Reshaping a nanobody against the toxin RelE

The target is the bacterial addiction module toxin RelE: MKVIIKTTKAYEKSIEKLLSEHGRNEMENQIAVDPLNWPVIRGTGGIRKARFSRESIGKRGGGRVCYLYLTIYETIYFLSAYAKNDKEDLSEQDKKKMRKLVEQILEAIGGE

The starting binder is a nanobody of 112 residues: EVQLVESGGGLVQAGGSLRLSCVASGIEYEALIMAWYRQPPGNERDWVATIAGSIIRYADSVKGRFTVSRDNAKNTLYLQMNSLEPEDTATYYCWDNDYDIWGQGTLVTVSS

A model of the two together, with the target as the first chain:
Amino acid sequence: MKVIIKTTKAYEKSIEKLLSEHGRNEMENQIAVDPLNWPVIRGTGGIRKARFSRESIGKRGGGRVCYLYLTIYETIYFLSAYAKNDKEDLSEQDKKKMRKLVEQILEAIGGE
Amino acid sequence: EVQLVESGGGLVQAGGSLRLSCVASGIEYEALIMAWYRQPPGNERDWVATIAGSIIRYADSVKGRFTVSRDNAKNTLYLQMNSLEPEDTATYYCWDNDYDIWGQGTLVTVSS
């Protein structure tokens, strides 16, 4: 099954600091195989948070990636990524910003 | 605790109509993405329709016969089913992407 991957500029900048290109490709592929596997972050309009290891680049702490999977388009939007040590939990304001981003993505797809 | 409850299923003659409802309770925010699925007897669960923001998409097998709508004031998703065929016989499920939960299902039987 082929899943389309889209990214934000924020994700692109963050992920290159967290993983090698190979490690990034491995992580993105693991999510694309089963994009519904990771739990939804409540309050975000469907954004999911996945965990990934950074051992491939000699780092002990793990990372987090936030993405939206739109089943009807078979498309994953990778939205942000961060190291575990840099951010423990998403704030309520973070979740509201994420929900707004989902609304914007849906409007862009629906509008022409 | 968030729950989805489908209703409106039943026995109907071919060519008839039914309106299904999916009521969400215990929600903290309105869903951005919800869908209808159906599981014919002895078969896998098939996608029927999705509402995502302003976007509404239907499976080819139901286009022109089924209409999705929702009433956010009542936290209710609807599926209006017209021109029903025996192939539409299934248990119909509501899915809320934001909470990643399913309802219990409502059985629709279409007799010829």
């Amino acid at each position: 099954m082929k899943v389309i991957i889209k990214t934000t500029k924020a994700y692109e900048k963050s992920i290159e600091k967290l993983l090698s290109e190979h490690g990034r490709n491995e992580m993105e592929n693991q999510i694309a195989v089963d994009p519904l596997n990771w739990p939804v972050i409540r309050g975000t309009g469907g954004i999911r948070k996945a965990r990934f290891s950074r051992e491939s680049i000699g780092k002990r702490g793990g990372g987090r990636v936030c993405y939206l999977y739109l089943t009807i388009y078979e498309t994953i939007y990778f939205l942000s990524a961060y190291a575990k040590n840099d951010k423990e939990d998403l704030s309520e304001q973070d979740k509201k910003k994420m929900r707004k981003l989902v609304e914007q993505i849906l409007e862009a797809i629906g509008g022409e | 605790e968030v729950q989805l409850v489908e209703s409106g299923g039943g026995l109907v003659q071919a060519g008839g109509s039914l309106r299904l409802s999916c009521v969400a309770s215990g929600i903290e925010y309105e869903a951005l993405i919800m869908a209808w699925y159906r599981q014919p007897p002895g078969n896998e669960r098939d996608w029927v329709a999705t509402i995502a923001g302003s976007i509404i998409r239907y499976a080819d097998s139901v286009k022109g016969r089924f209409t999705v709508s929702r009433d956010n004031a009542k936290n209710t998703l609807y599926l209006q089913m017209n021109s029903l065929e025996p192939e539409d016989t299934a248990t119909y499920y509501c899915w809320d992407n934001d909470y990643d939960i399913w309802g219990q299902g409502t059985l629709v039987t279409v007799s010829s």

The site on RelE has two sides. One is largely hydrophobic, formed by the helical residues Ile72, Tyr73, Val102, Leu106 and Ile109. The other holds a loop running from Arg42 to Gly46, along with Arg48 on a strand and Arg99 on a helix. The nanobody's CDR2 loop lies against the first side, CDR3 against the second, and CDR1 spans the two.

Every structure and binding outcome here comes from computation, and none has been measured. Residues are numbered sequentially along each chain, without an antibody numbering scheme. Each step makes replacements in the running best, which at first is the starting nanobody.

If the E30P and R57K variant were made, would it be expected to lose its grip on the target?

Result: No, its predicted grip tightens greatly, and both replacements are carried forward. In CDR1, Pro30 keeps the backbone hydrogen bond that Glu30 makes to the target's Arg99, and its ring may steady the loop. In CDR2, Lys57 rests against the target's Ile72 and Tyr73 as the arginine does, and adds a hydrogen bond to the Ile72 backbone, though that bond comes and goes in later models. The credit cannot be divided between the two changes.

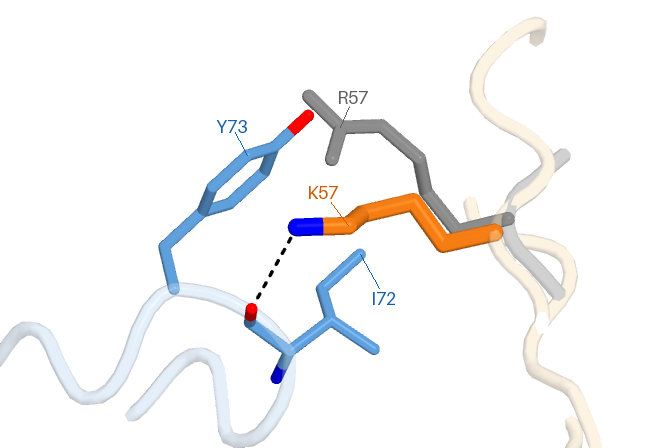
R57K beside the target's Ile72 and Tyr73, with the old side chain in gray, the new one in orange and target residues in blue. Each close-up shows one of several predicted models, with close polar atoms joined by dashes; the text goes by what most predictions agree on, which may be fewer bonds.

Do N97G and Y99F bring about stronger predicted binding than that of the running best?

Result: No, modelled binding weakens. Both positions are in CDR3. The binder's Asn97 only grazes the target's Val40, Gly45, Gly46 and Arg48, and glycine no longer reaches Arg48. The binder's Phe99 keeps the tyrosine's contact with the target's Arg42 and adds Gly43. A floppier loop or the missing hydroxyl could be responsible, but the contacts do not settle it.

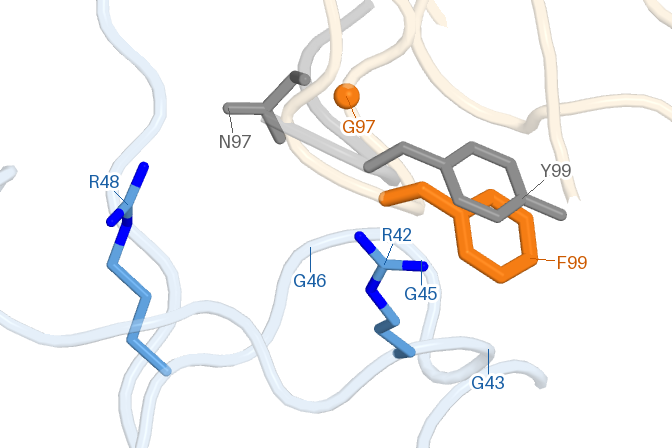
N97G and Y99F with the target's Arg42, Gly43, Gly45, Gly46 and Arg48.

Does the P30F variant gain or lose predicted affinity compared with the running best?

Result: It loses affinity in the model. The backbone hydrogen bond from position 30 to the target's Arg99 survives, and the binder's Asp100 even picks up a contact with the target's Val40, so the contacts do not explain the loss. Phenylalanine finds no partner for its ring, and proline's rigidity may be the more useful property here.

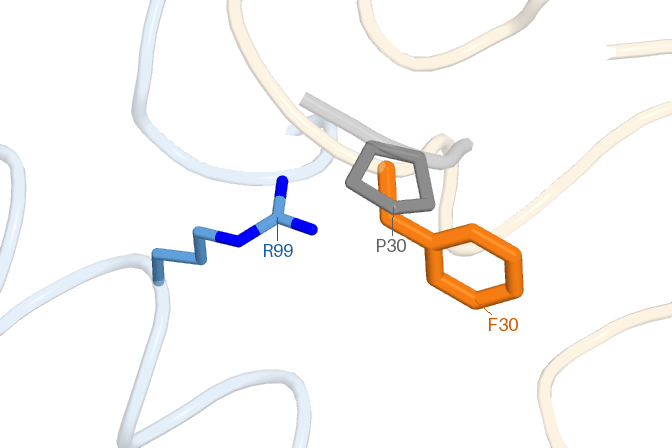
P30F next to the target's Arg99.

What is the expected affinity change for the G53L variant?

Result: An increase is predicted, and Leu53 joins the running best. Gly53 in CDR2 has no side chain and hardly reaches the target's Leu106. Leucine lies against both Leu106 and Glu103 on that helix, while elsewhere the binder's Asp100 meets the target's Val40. Covering more of the helix with a nonpolar side chain is the likely benefit.

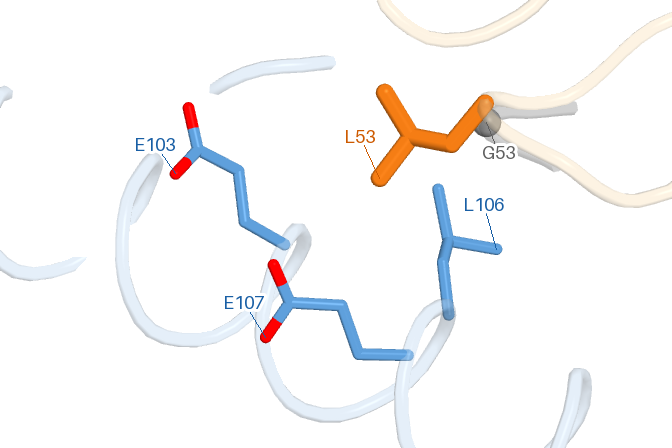
G53L with the target's Glu103, Leu106 and Glu107.

Is the T50A version predicted to be a better binder than the running best?

Result: No, it is computed to be a much poorer one. Thr50 in CDR2 sits against the target's Ile72, which the shorter alanine only brushes. The binder's Ile55 also loses contact with the target's Leu106, although Lys57 regains its hydrogen bond to the Ile72 backbone. Trimming the threonine probably loosens the fit of CDR2.

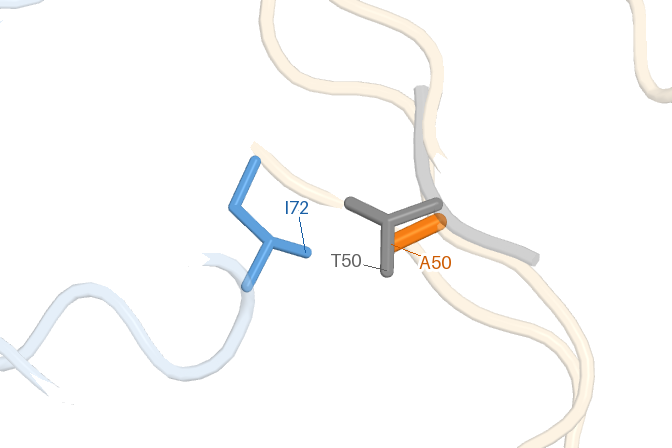
T50A beside the target's Ile72.

Is the T50I variant expected to bind more tightly than the running best?

Result: No, far less tightly, according to the model. Ile50 still meets the target's Ile72, but the binder's framework residue Trp47 no longer does, perhaps because the extra bulk gets in the way. With both a smaller and a larger nonpolar residue faring badly, position 50 seems to need threonine's size, its hydroxyl, or both.

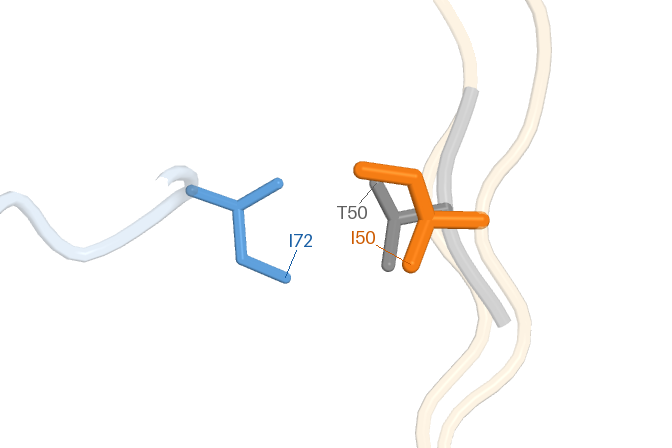
T50I beside the target's Ile72.

Would a variant carrying L32M and N97M be expected to lose its grip?

Result: Yes, its predicted grip loosens. Met32 in CDR1 touches the same target residues as leucine: Arg99, Val102 and Glu103. Met97 extends toward the target's Leu68, Tyr69 and Leu70, but makes only glancing contact. Two flexible side chains may cost something to hold in place without adding firm packing, though neither can be blamed individually.

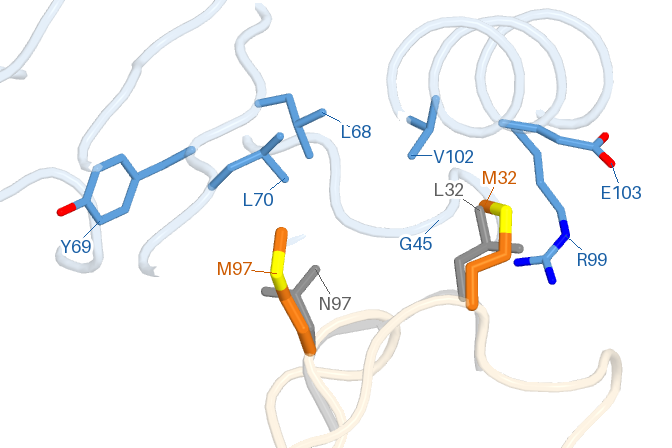
L32M and N97M among the target's Gly45, Leu68, Tyr69, Leu70, Arg99, Val102 and Glu103.

Do L32V and I55E strengthen modelled binding?

Result: No, predicted binding weakens sharply, and the model cannot place the nanobody reliably, so there are no new contacts to trust. In the running best, Leu32 lies on the target's Arg99, Val102 and Glu103, and Ile55 in CDR2 covers its Tyr73, Leu106, Ile109 and Gly110. Valine shortens one anchor, while glutamate brings a charge to a greasy patch. Either could plausibly do the damage.

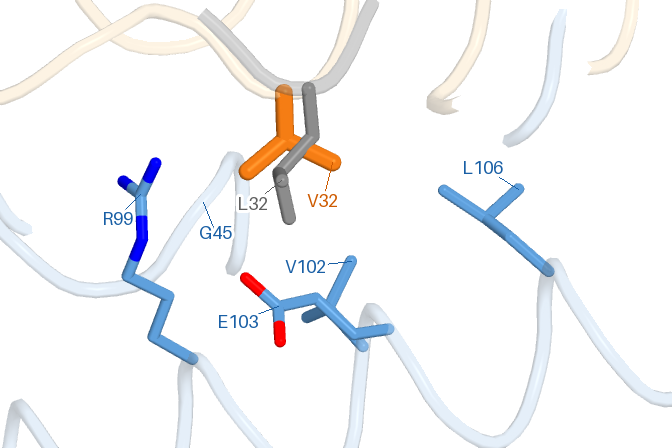
L32V with the target's Gly45, Arg99, Val102, Glu103 and Leu106.

Does the Y99S variant gain or lose affinity in the model?

Result: It loses predicted affinity. The binder's Ser99 still touches the target's Arg42, but has no aromatic face to offer the arginine. In CDR1, Tyr29 loses both its packing and its hydrogen bond with the target's Gly43, and Glu28 comes close to the target's similarly charged Glu92. The large ring at position 99 may therefore help seat the neighbouring loop too.

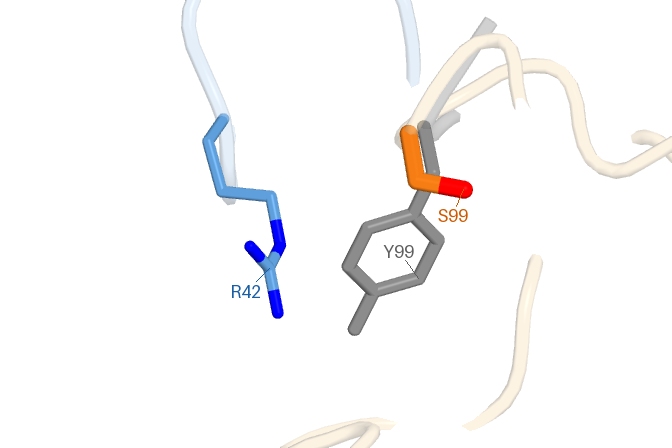
Y99S next to the target's Arg42.

What affinity change is expected from I55Y?

Result: A predicted decrease. The binder's Tyr55 keeps the target's Tyr73 and Gly110 and reaches Ile72, but gives up Leu106 and Ile109. The long, flat ring apparently fits this hollow less well than compact isoleucine, which bridges both helical segments.

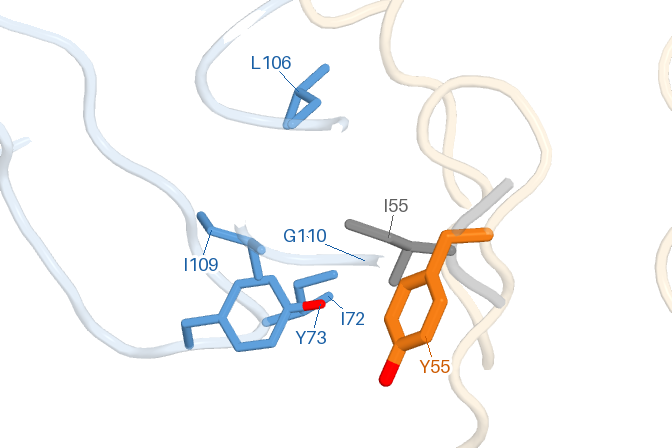
I55Y among the target's Ile72, Tyr73, Leu106, Ile109 and Gly110.

Do N97K and Y99F make for a better binder in the model?

Result: No, a poorer one is predicted. The binder's Lys97 lies against the target's Gly46 and hydrogen bonds to the backbone of its Tyr69, but also brings a positive charge near its Arg48. Phe99 again touches the target's Arg42 and Gly43, and the binder's Asp98 gains a backbone hydrogen bond to Gly43. Meanwhile the binder's Tyr29 loses its hold on Gly43, and Ile55 slips off the target's Leu106. Repulsion and lost contacts may outweigh the new bonds, with each replacement's share unknown.

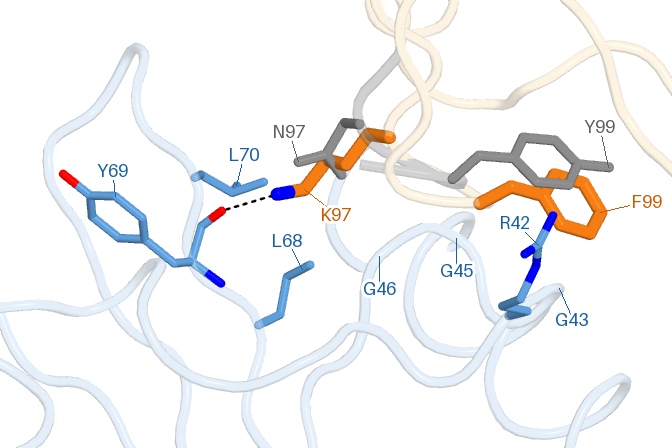
N97K and Y99F with the target's Arg42, Gly43, Gly45, Gly46, Leu68, Tyr69 and Leu70.

Is the N97W variant computed to bind more tightly than the running best?

Result: No, predicted binding is far less tight, and no dependable arrangement of the complex emerges. The light touch of the binder's Asn97 on the target's Val40, Gly45 and Gly46 evidently need not mean there is room to spare. Tryptophan is probably too large for this spot.

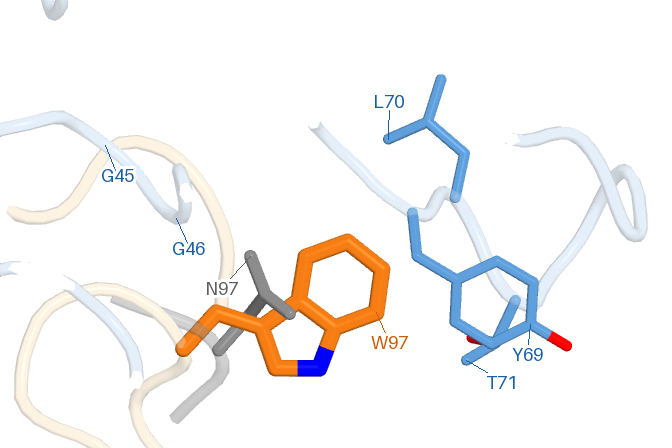
N97W with the target's Gly45, Gly46, Tyr69, Leu70 and Thr71.

If the D100H variant were made, would its modelled grip loosen?

Result: Yes, it is predicted to loosen. Asp100 in CDR3 forms a salt bridge with the target's Arg48. Histidine keeps the contact with the target's Val40 but lacks the negative charge, and the bridge disappears. The binder's Tyr29 also lets go of the target's Gly43, while Lys57 recovers its bond to the target's Ile72 backbone. The lost charge pair is the simplest explanation.

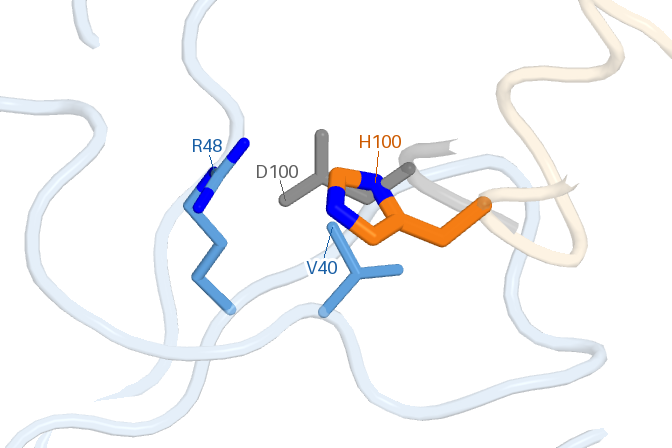
D100H with the target's Val40 and Arg48.

Does I55L bring about stronger predicted binding?

Result: No, computed binding weakens. The binder's Leu55 retains only the target's Tyr73, leaving Leu106, Ile109 and Gly110 behind, and Tyr29 loses its hydrogen bond to the target's Gly43. Leucine and isoleucine differ only in where they branch, which suggests that shape matters here as well as hydrophobicity.

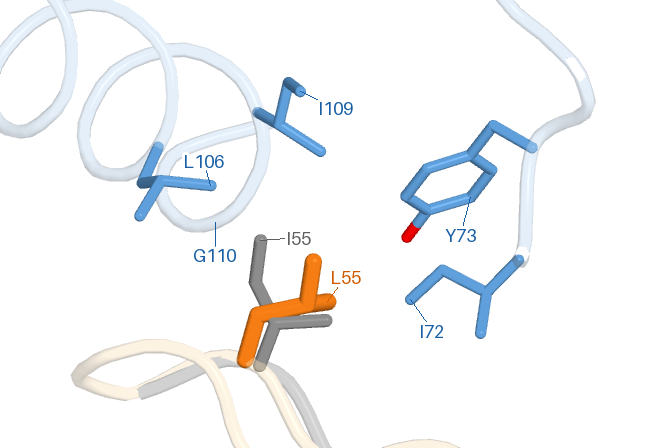
I55L among the target's Ile72, Tyr73, Leu106, Ile109 and Gly110.

Does the N97G and D98R variant gain or lose predicted affinity?

Result: It loses a great deal in the model, which finds no convincing way to dock it. Asp98 in CDR3 normally rests on the target's Gly45 and forms a salt bridge with its Arg99, so an arginine would turn attraction into repulsion. The earlier variant with Gly97 still docked, which points toward the charge reversal, although D98R is never tested alone.

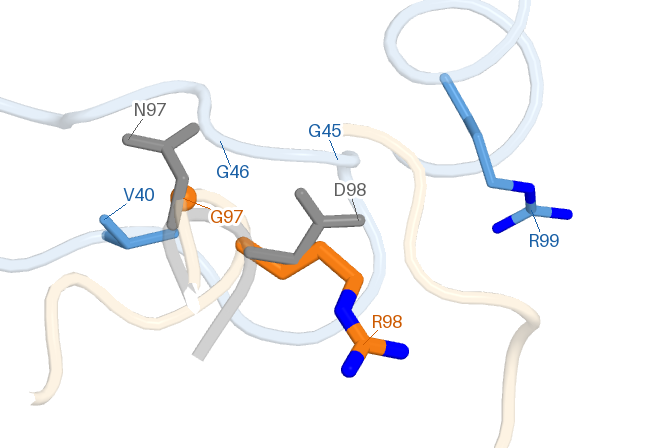
N97G and D98R with the target's Val40, Gly45, Gly46 and Arg99.

What is the expected affinity change for the E28D and A31S variant?

Result: An increase is predicted, and both CDR1 replacements are kept. Glu28 has no lasting contact with the target, whereas the shorter Asp28 forms a salt bridge with the target's Arg42. Position 31 makes no consistent contact as either alanine or serine. The new bridge is the visible gain, but an effect of serine on the loop cannot be excluded.

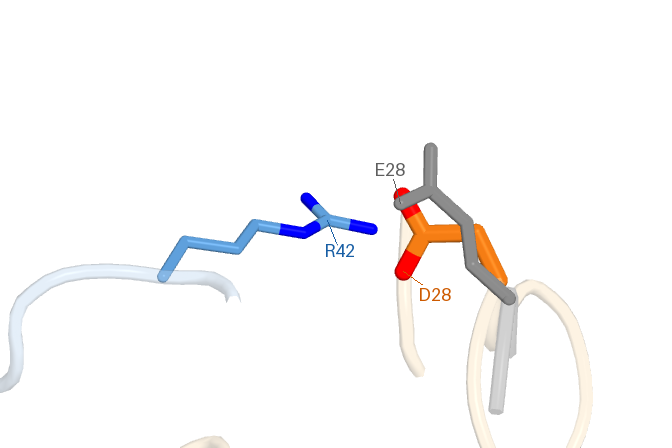
E28D next to the target's Arg42.

The best design overall carries E28D, E30P, A31S, G53L and R57K. It is predicted to bind far better than the starting nanobody, with a confidently modelled interface.

Its sequence is: EVQLVESGGGLVQAGGSLRLSCVASGIDYPSLIMAWYRQPPGNERDWVATIALSIIKYADSVKGRFTVSRDNAKNTLYLQMNSLEPEDTATYYCWDNDYDIWGQGTLVTVSS

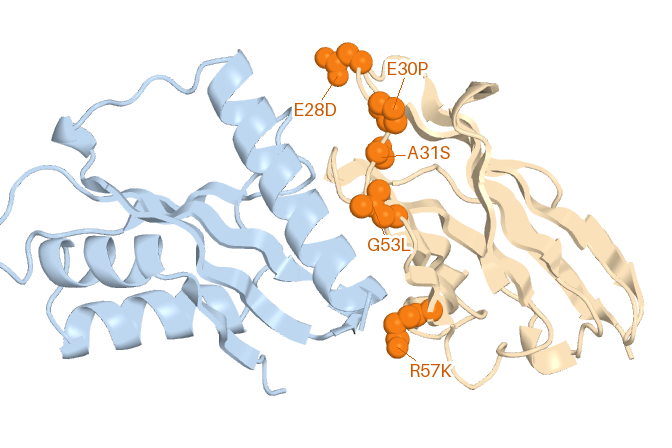
The whole final complex, with the target in pale blue, the binder in pale orange and the side chains that differ from the start as orange spheres.

For RelE, the predictions favor a binder that answers arginines with acids: Asp28 for the target's Arg42, Asp98 for its Arg99 and Asp100 for its Arg48. Around these, they favor the binder's Tyr29 against the target's Gly43, its Tyr99 against Arg42, and a rigid proline at position 30. On the helices, they favor closely fitted side chains, with the binder's Leu32 on the target's Val102, Leu53 on Leu106, Ile55 between Tyr73 and Ile109, and Thr50, Trp47 and Lys57 around Ile72.

The models argue against resizing the binder's Thr50, reshaping Ile55, shrinking Tyr99, or removing negative charge from CDR3. They also favor leaving the modest Asn97 alone, since bulk there is costly and every variant that changes it is predicted to bind less well.